The target is the DNA transformation competence protein of Helicobacter bizzozeronii, or possibly one domain of it.

Target sequence: MLLPLKETQHHFVDFANQDKHYAIIQRADESITSNQALVRSLVGTYILNRESINHIDDQIRYESVRLQSSQKVWEVFENLVASKHSIYTNAKMDRDIKVINIALLKDSSAQNIASVQIVAKLFYEGKPTYEKRYHITLSYAFNTPKLDYEPMPKNPTGFEVNAYSIVELSPLKNP

Starting nanobody, numbered sequentially along the chain: EVQLVESGGGLVQAGGSLRLSCVASGITLSGHALAWYRQPPGNERDWVATINRAGTTYADSVKGRFTVSRDNAKNTLYLQMNSLEPEDTATYYCWDASHLIWGQGTLVTVSS

Predicted structure:
Amino acid sequence: MLLPLKETQHHFVDFANQDKHYAIIQRADESITSNQALVRSLVGTYILNRESINHIDDQIRYESVRLQSSQKVWEVFENLVASKHSIYTNAKMDRDIKVINIALLKDSSAQNIASVQIVAKLFYEGKPTYEKRYHITLSYAFNTPKLDYEPMPKNPTGFEVNAYSIVELSPLKNP
Amino acid sequence: EVQLVESGGGLVQAGGSLRLSCVASGITLSGHALAWYRQPPGNERDWVATINRAGTTYADSVKGRFTVSRDNAKNTLYLQMNSLEPEDTATYYCWDASHLIWGQGTLVTVSS
């Protein structure tokens, strides 16, 4: 997964979302640091796959979301995609997602929770129409991976989102 | 290979009825969120109706005239269209939200 001593070590959330040039910094406490970095990467990637729409690789990303969602989370998402205002069905609309931050929270009942802020920019025929901020809360778990004997298994970590909530935020206020 | 094939379109006079079918192959439709869309000539594709586990919903322009249903044994989604109006003229598409897949469409023409 992460590389040994030097490769597991780094500022990981931004690597997954924004800047592929970030270096892996250190491997001082691999179990704690690399676990948090892996989780942030999985959470960020899941949100990017679920919330972005480009009409080019949507089906590939959609399958990734399905494989990493519990049945309940998937059915809610599927219903939104099938709904009246689904942007998946308008070939002229795209949606770009920027993950602003990912906070990993640990519930006292051992439930893993991520709190994420994103910016979604909507385009019509390639021209920006509006930009909105959202707060996403999700819970996740790691299940025993289903091995399929392919050289590149589709969900090797067993990452699964078990609850997903997205709400629009008010415009930012000055501090 | 997942494929959706619509049929049942054609020419009908205003006030008439048609039933469209969308047969799936390569997947089972049971439990999926499914929808009908239509594209009038020269216009964008418009939502018509959705069926999912929670029930059915309809665009205001077709409420009371159109009924969406599915037959899981035949792996088929239906759209019953009654009291057709010339404004219903369009190519009708079925959509499987579980796989992001469209059918190829079936043309409905409603003459006055």
């Amino acid at each position: 997964m992460l590389l040994p001593l030097k490769e597991t070590q780094h500022h990981f959330v931004d690597f997954a979302n924004q800047d592929k040039h970030y270096a892996i910094i250190q491997r001082a406490d691999e179990s704690i640091t690399s676990n948090q970095a892996l989780v942030r990467s999985l959470v960020g990637t899941y949100i990017l796959n679920r919330e972005s729409i480009n009409h080019i690789d949507d089906q590939i990303r959609y399958e990734s979301v399905r494989l990493q969602s519990s049945q309940k989370v998937w059915e809610v998402f599927e219903n939104l995609v099938a709904s009246k205002h689904s942007i998946y069905t308008n070939a002229k609309m795209d949606r770009d997602i920027k993950v602003i931050n990912i906070a990993l929270l640990k519930d006292s009942s051992a439930q893993n929770i991520a709190s994420v802020q994103i910016v979604a920019k909507l385009f019509y025929e390639g021209k920006p129409t509006y930009e909105k901020r959202y707060h996403i809360t999700l819970s996740y778990a790691f299940n025993t991976p289903k091995l399929d004997y392919e050289p590149m298994p589709k969900n090797p970590t067993g990452f699964e989102v078990n609850a997903y909530s997205i709400v629009e935020l008010s415009p930012l206020k000055n501090p | 290979e997942v494929q959706l094939v619509e049929s049942g379109g054609g020419l009908v006079q205003a006030g008439g009825s048609l039933r469209l079918s969308c047969v799936a192959s390569g997947i089972t439709l049971s439990g999926h969120a499914l929808a009908w869309y239509r594209q009038p000539p020269g216009n964008e594709r418009d939502w018509v109706a959705t069926i999912n586990r929670a029930g059915t919903t309809y665009a205001d322009s077709v409420k009371g005239r159109f009924t969406v249903s599915r037959d899981n044994a035949k792996n088929t989604l239906y759209l019953q269209m009654n009291s057709l109006e010339p404004e219903d003229t369009a190519t009708y598409y079925c959509w499987d939200a579980s796989h992001l897949i469209w059918g190829q469409g079936t043309l409905v023409t409603v003459s006055s």

Every structure and binding outcome here is a computer prediction, and none has been measured in the lab.

The binder's T50, in CDR2, rests against target A82 and hydrogen-bonds to its backbone. Would T50P help or hurt? It is predicted to hurt, so the starting design remains the baseline. Proline only grazes A82, and binder A33 loses its backbone hydrogen bond to target E78. Threonine's hydroxyl is probably missed, and the rigid ring may also distort the loop.

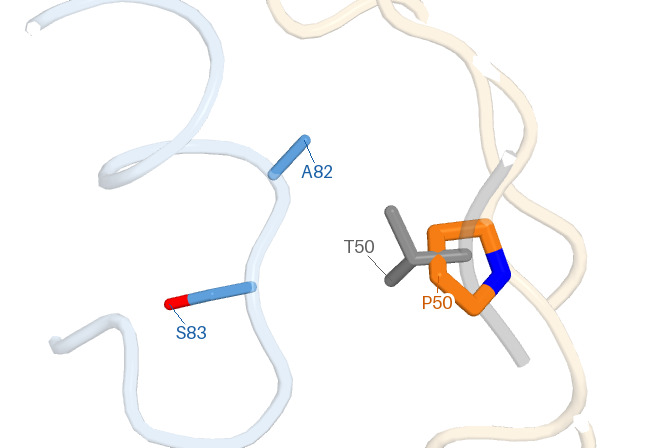
T50P beside target A82 and S83, with the old side chain gray, the new one orange and target residues blue. Here and below, any dashes link polar atoms that lie close in one sampled model; some don't hold up in repeat predictions, and the text doesn't count them.

In the binder's CDR3, W95 lies against target T89 and S98 hydrogen-bonds to target E78. Is the W95F/S98D mutant worse than the baseline? Yes, its predicted binding is far worse, with no reliable bound structure. Aspartate could repel E78, which already has binder D96 nearby, but this mutant cannot separate the two mutations.

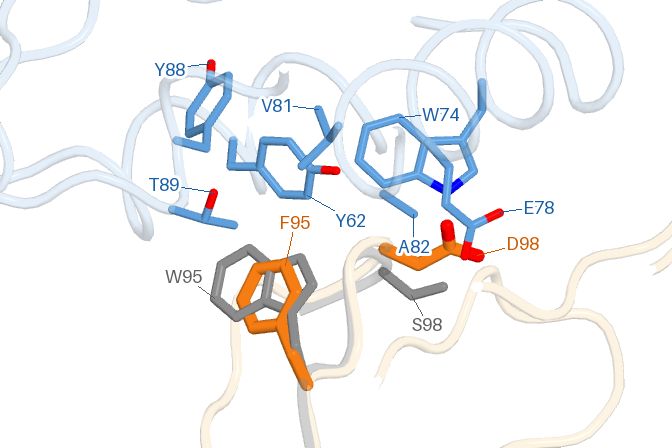
W95F and S98D laid onto the baseline's pose, near target E78, V81 and T89.

What's the likely effect of H32R with I101L, where the binder's H32 (CDR1) brushes target E78 and I101 (CDR3) brushes target Q59? Likely a gain in binding, and both mutations enter the baseline. R32 still only brushes E78 and L101 has no stable contact, though binder W95 gains a hydrogen bond to the backbone of target V81. Positive charge near E78 may help, but neither mutation can be credited alone.

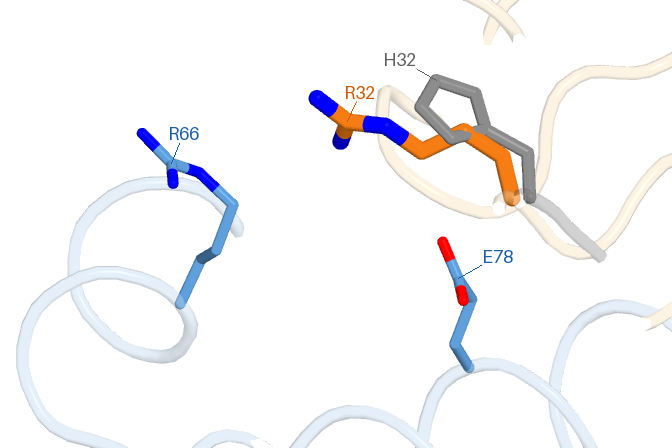
H32R near target R66 and E78.

The binder's R53, in CDR2, leans on target E75 and forms a salt bridge with it. Does R53K improve affinity? No, predicted affinity is about equal, and R53 stays. Lysine makes the same contacts, suggesting that either long, positive side chain will do.

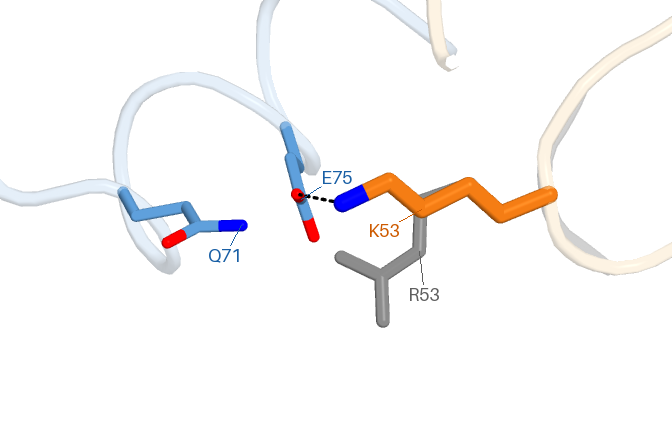
R53K near target Q71 and E75.

The binder's L100, in CDR3, nestles against target D58, Q59, Y62 and Y88, with a backbone hydrogen bond to Q59. Would L100D help or hurt? It hurts the predicted binding badly, leaving no trustworthy pose. Aspartate presumably gives up leucine's nonpolar packing while bringing negative charge up to D58.

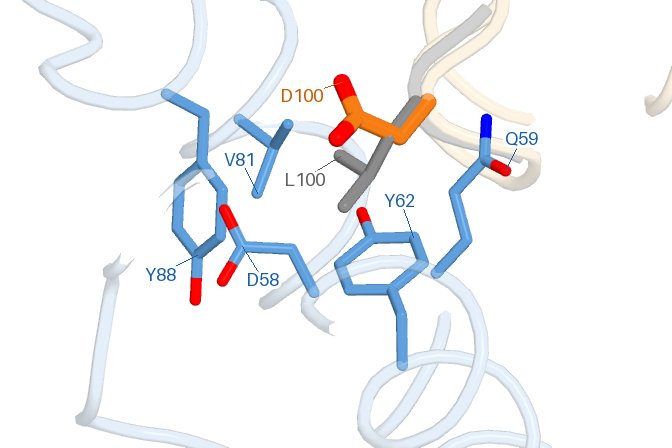
L100D laid onto the baseline's pose, among target D58, Q59, Y62 and Y88.

Is the S98V/L100M mutant, which replaces that same leucine and the serine bonded to target E78, worse than the baseline? Yes, far worse in the prediction, which finds no convincing complex. Valine has no hydroxyl to offer and methionine is more flexible than leucine, so either could be responsible.

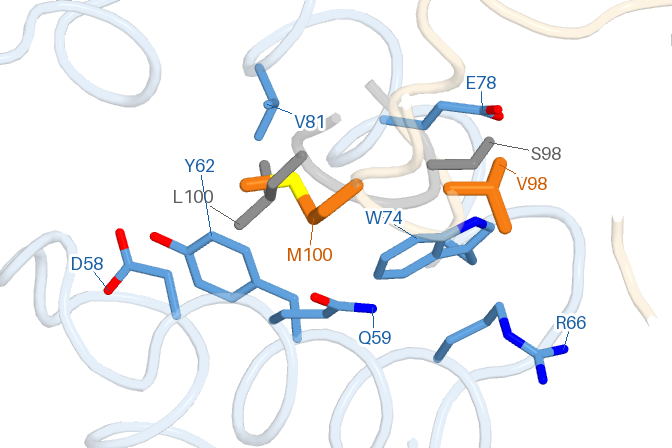
S98V and L100M near target D58, Y62, W74 and E78.

The binder's G31 (CDR1) just reaches target E78, while A97 (CDR3) fits against target V81 and A82 and hydrogen-bonds through its backbone to target Y62. What's the likely effect of G31Q with A97T? Likely a large loss, with no dependable pose. Threonine may crowd a snug site, or CDR1 may need glycine's flexibility.

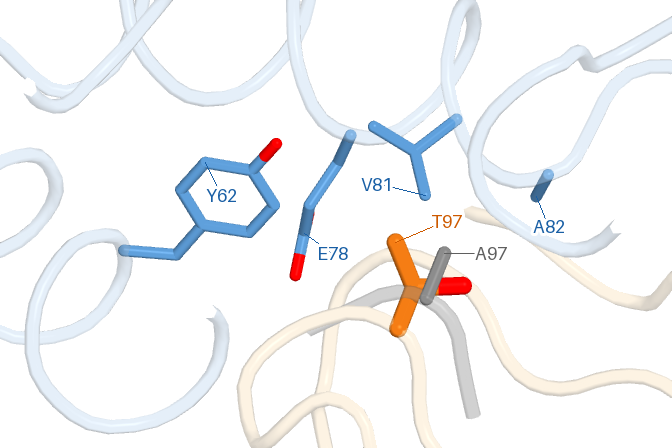
A97T among target Y62, E78, V81 and A82.

The binder's A33, in CDR1, sits against target E78 and hydrogen-bonds to it through the backbone. Does A33G improve affinity? No, predicted affinity is much poorer. Glycine only skims target E78, N79 and A82, and the hydrogen bond is gone. Alanine's methyl group probably both fills space and steadies the backbone.

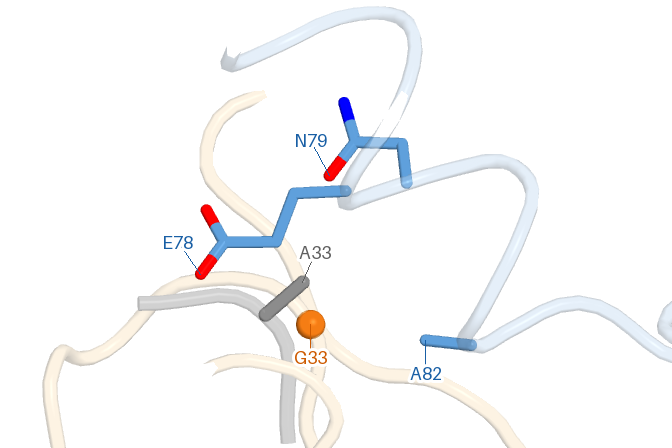
A33G near target E78, N79 and A82.

Would L100Y, at the binder leucine lodged against target D58, Q59, Y62 and Y88, help or hurt? It is predicted to hurt severely, and no credible pose emerges. The ring may be too bulky, which suggests that shape matters here as well as charge.

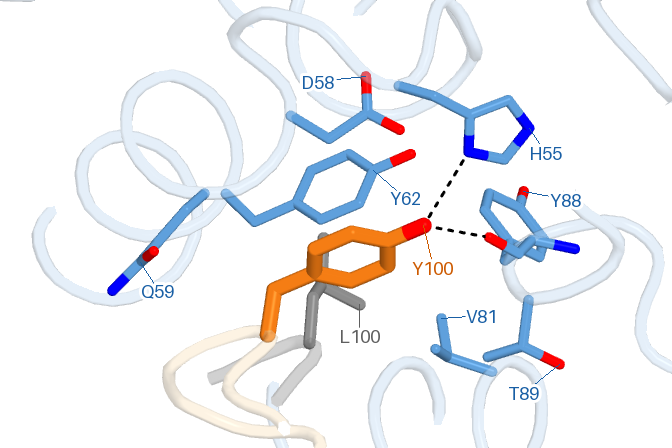
L100Y among target D58, Q59, Y62 and Y88.

The binder's L101 has no lasting contact with the target. Is the L101V mutant worse than the baseline? No, they're predicted to be comparable, and L101 stays. Valine brushes target Q59, while binder W95 loses its packing and hydrogen bond with target V81. Those contacts appear dispensable.

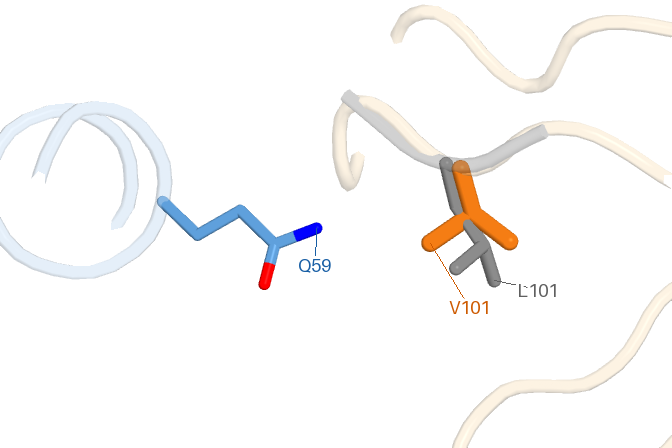
L101V near target Q59.

What's the likely effect of S98N alone, replacing the CDR3 serine that hydrogen-bonds to target E78? Likely a large gain, and this becomes the baseline. N98 hydrogen-bonds to target W74 and, through its backbone, to target R66. Meanwhile, binder R32 now forms a salt bridge with E78. The neutral amide seems to find new partners while freeing the glutamate for arginine.

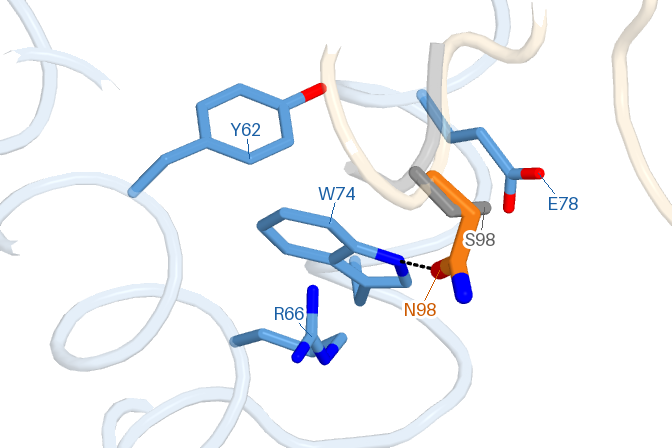
S98N among target Y62, R66, W74 and E78.

The binder's W95 lies against target V81 and T89 and hydrogen-bonds to V81's backbone. Does W95F by itself improve affinity? Yes, predicted affinity is better, and F95 joins the baseline. It still contacts both residues but cannot make the hydrogen bond, and binder L100 comes away from target Y88.

The contacts don't explain the gain, though a smaller ring may fit more easily. The result also casts suspicion on S98D in the earlier pair, although the surrounding sequence has since changed.

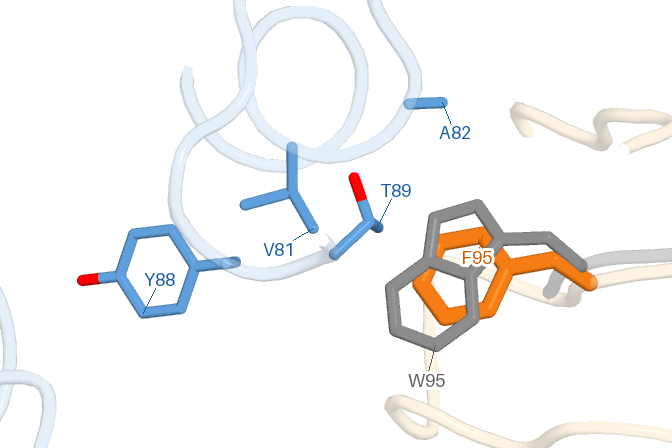
W95F near target V81, A82, Y88 and T89.

The binder's L100 now rests on target D58 and Y62, keeping its backbone bond to Q59. Would L100D help or hurt in this setting? It again hurts greatly in the prediction, with no reliable pose. The gains elsewhere apparently cannot offset replacing leucine with an acid beside D58.

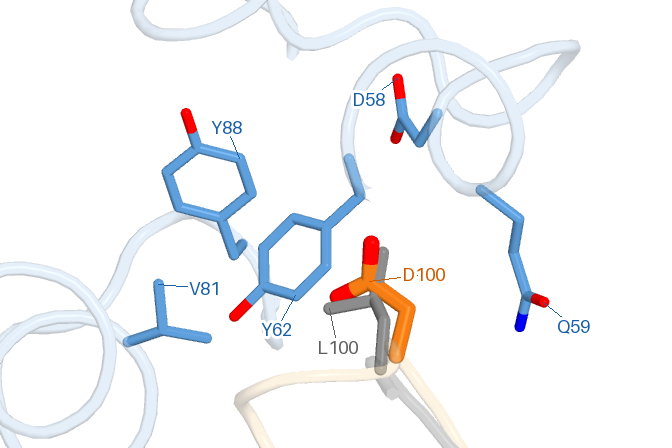
L100D laid onto the baseline's pose, near target D58, Q59 and Y62.

Is the R32L mutant, which replaces the binder's salt-bridge partner for target E78, worse than the baseline? Yes, it is predicted to be far worse. Leucine hardly reaches E78, and binder N98 loses its bond to target R66 as it settles against E78. New packing between binder W47 and target S83 doesn't compensate. The salt bridge may help hold CDR3 in place too.

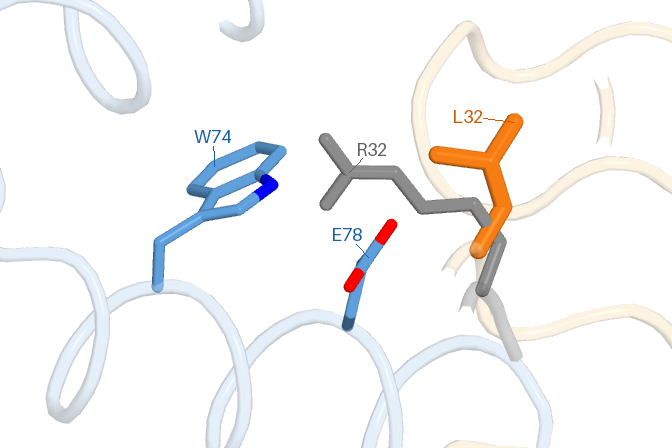
R32L near target W74 and E78.

The binder's A33 packs and hydrogen-bonds with target E78, while H99, in CDR3, lightly touches target Q59, Y62 and R66. What's the likely effect of A33V with H99F? Likely a large loss. V33 presses on E78 and N79 without the hydrogen bond, and F99 stays peripheral. The R32 salt bridge disappears, and binder F95 takes over from T50 in packing against target A82. Extra bulk may shift the loops, but either mutation could be the cause.

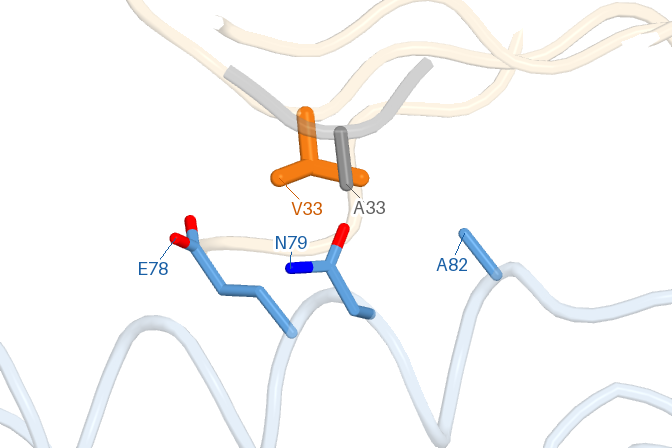
A33V near target E78, N79 and A82.

Does R32A, trimming the arginine paired with target E78 to a methyl group, improve affinity? No, predicted affinity is poorer. Alanine scarcely contacts E78, and binder N98 moves its backbone bond from target R66 to E78. Both uncharged replacements disrupt the same network, pointing to a need for arginine's charge and reach. Why leucine costs more is unclear.

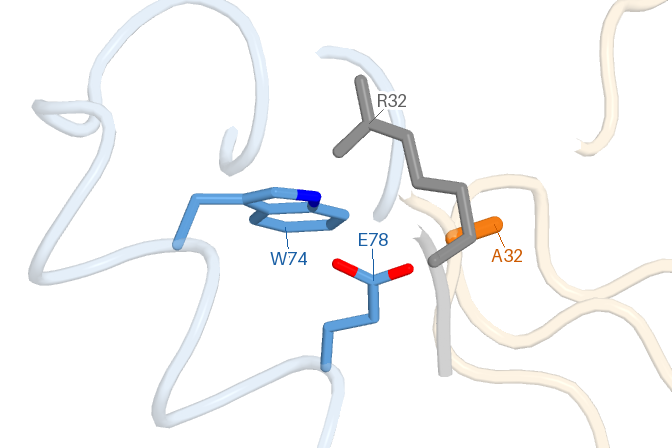
R32A near target W74 and E78.

Would H99V help or hurt, given the histidine's glancing contacts with target Q59, Y62 and R66? It is predicted to hurt. Valine keeps those light contacts, but binder R32 loses its salt bridge, and N98 gives up its bond to target W74 and rests on E78. Histidine may support the loop shape its neighbors need.

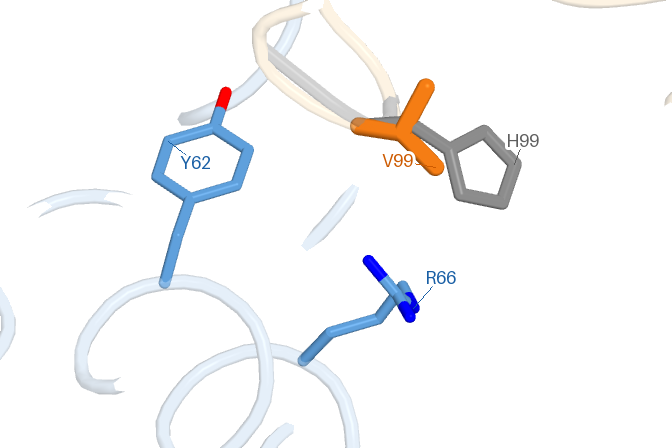
H99V near target Y62 and R66.

The best design carries H32R, W95F, S98N and I101L. It has a confidently modelled interface and is predicted to bind far better than the starting nanobody.

Final sequence: EVQLVESGGGLVQAGGSLRLSCVASGITLSGRALAWYRQPPGNERDWVATINRAGTTYADSVKGRFTVSRDNAKNTLYLQMNSLEPEDTATYYCFDANHLLWGQGTLVTVSS

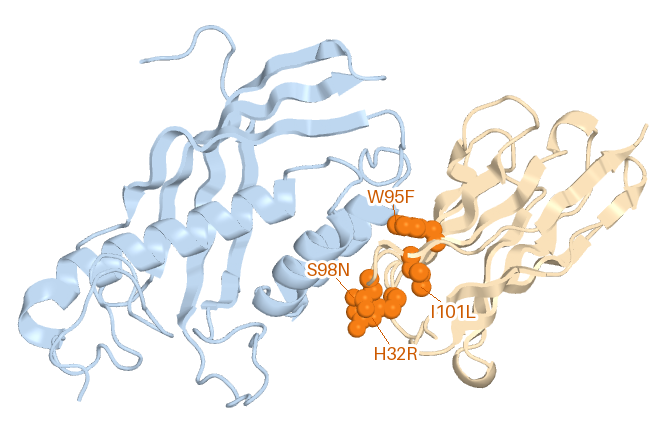
The final complex, with the target pale blue, the binder pale orange and the mutated side chains as orange spheres.

What does this target want? Around its E78, the predictions favor a cooperating set of binder residues: arginine at 32 for the salt bridge, alanine at 33 for close packing and a backbone bond, and asparagine at 98 to engage target R66 and W74, with histidine kept at 99. They also favor leucine at 100 against target D58 and Y62, phenylalanine over tryptophan at 95, threonine at 50 against target A82, and either arginine or lysine at 53 for target E75. Position 101 tolerates leucine or valine.

The binder's A97 fits closely against target V81 and A82, though it was never changed alone. Further contacts, all untested, come from binder N52 on target N79 and from the framework: Y37 and W102 on target T89, W47 on K84, and E44 on K92 and Y124.

The predictions argue against aspartate or tyrosine at 100, uncharged replacements for R32, glycine at 33, proline at 50 and valine at 99. Aspartate or valine at 98 and larger side chains at 33 or 97 look risky too, though that evidence comes only from paired mutations.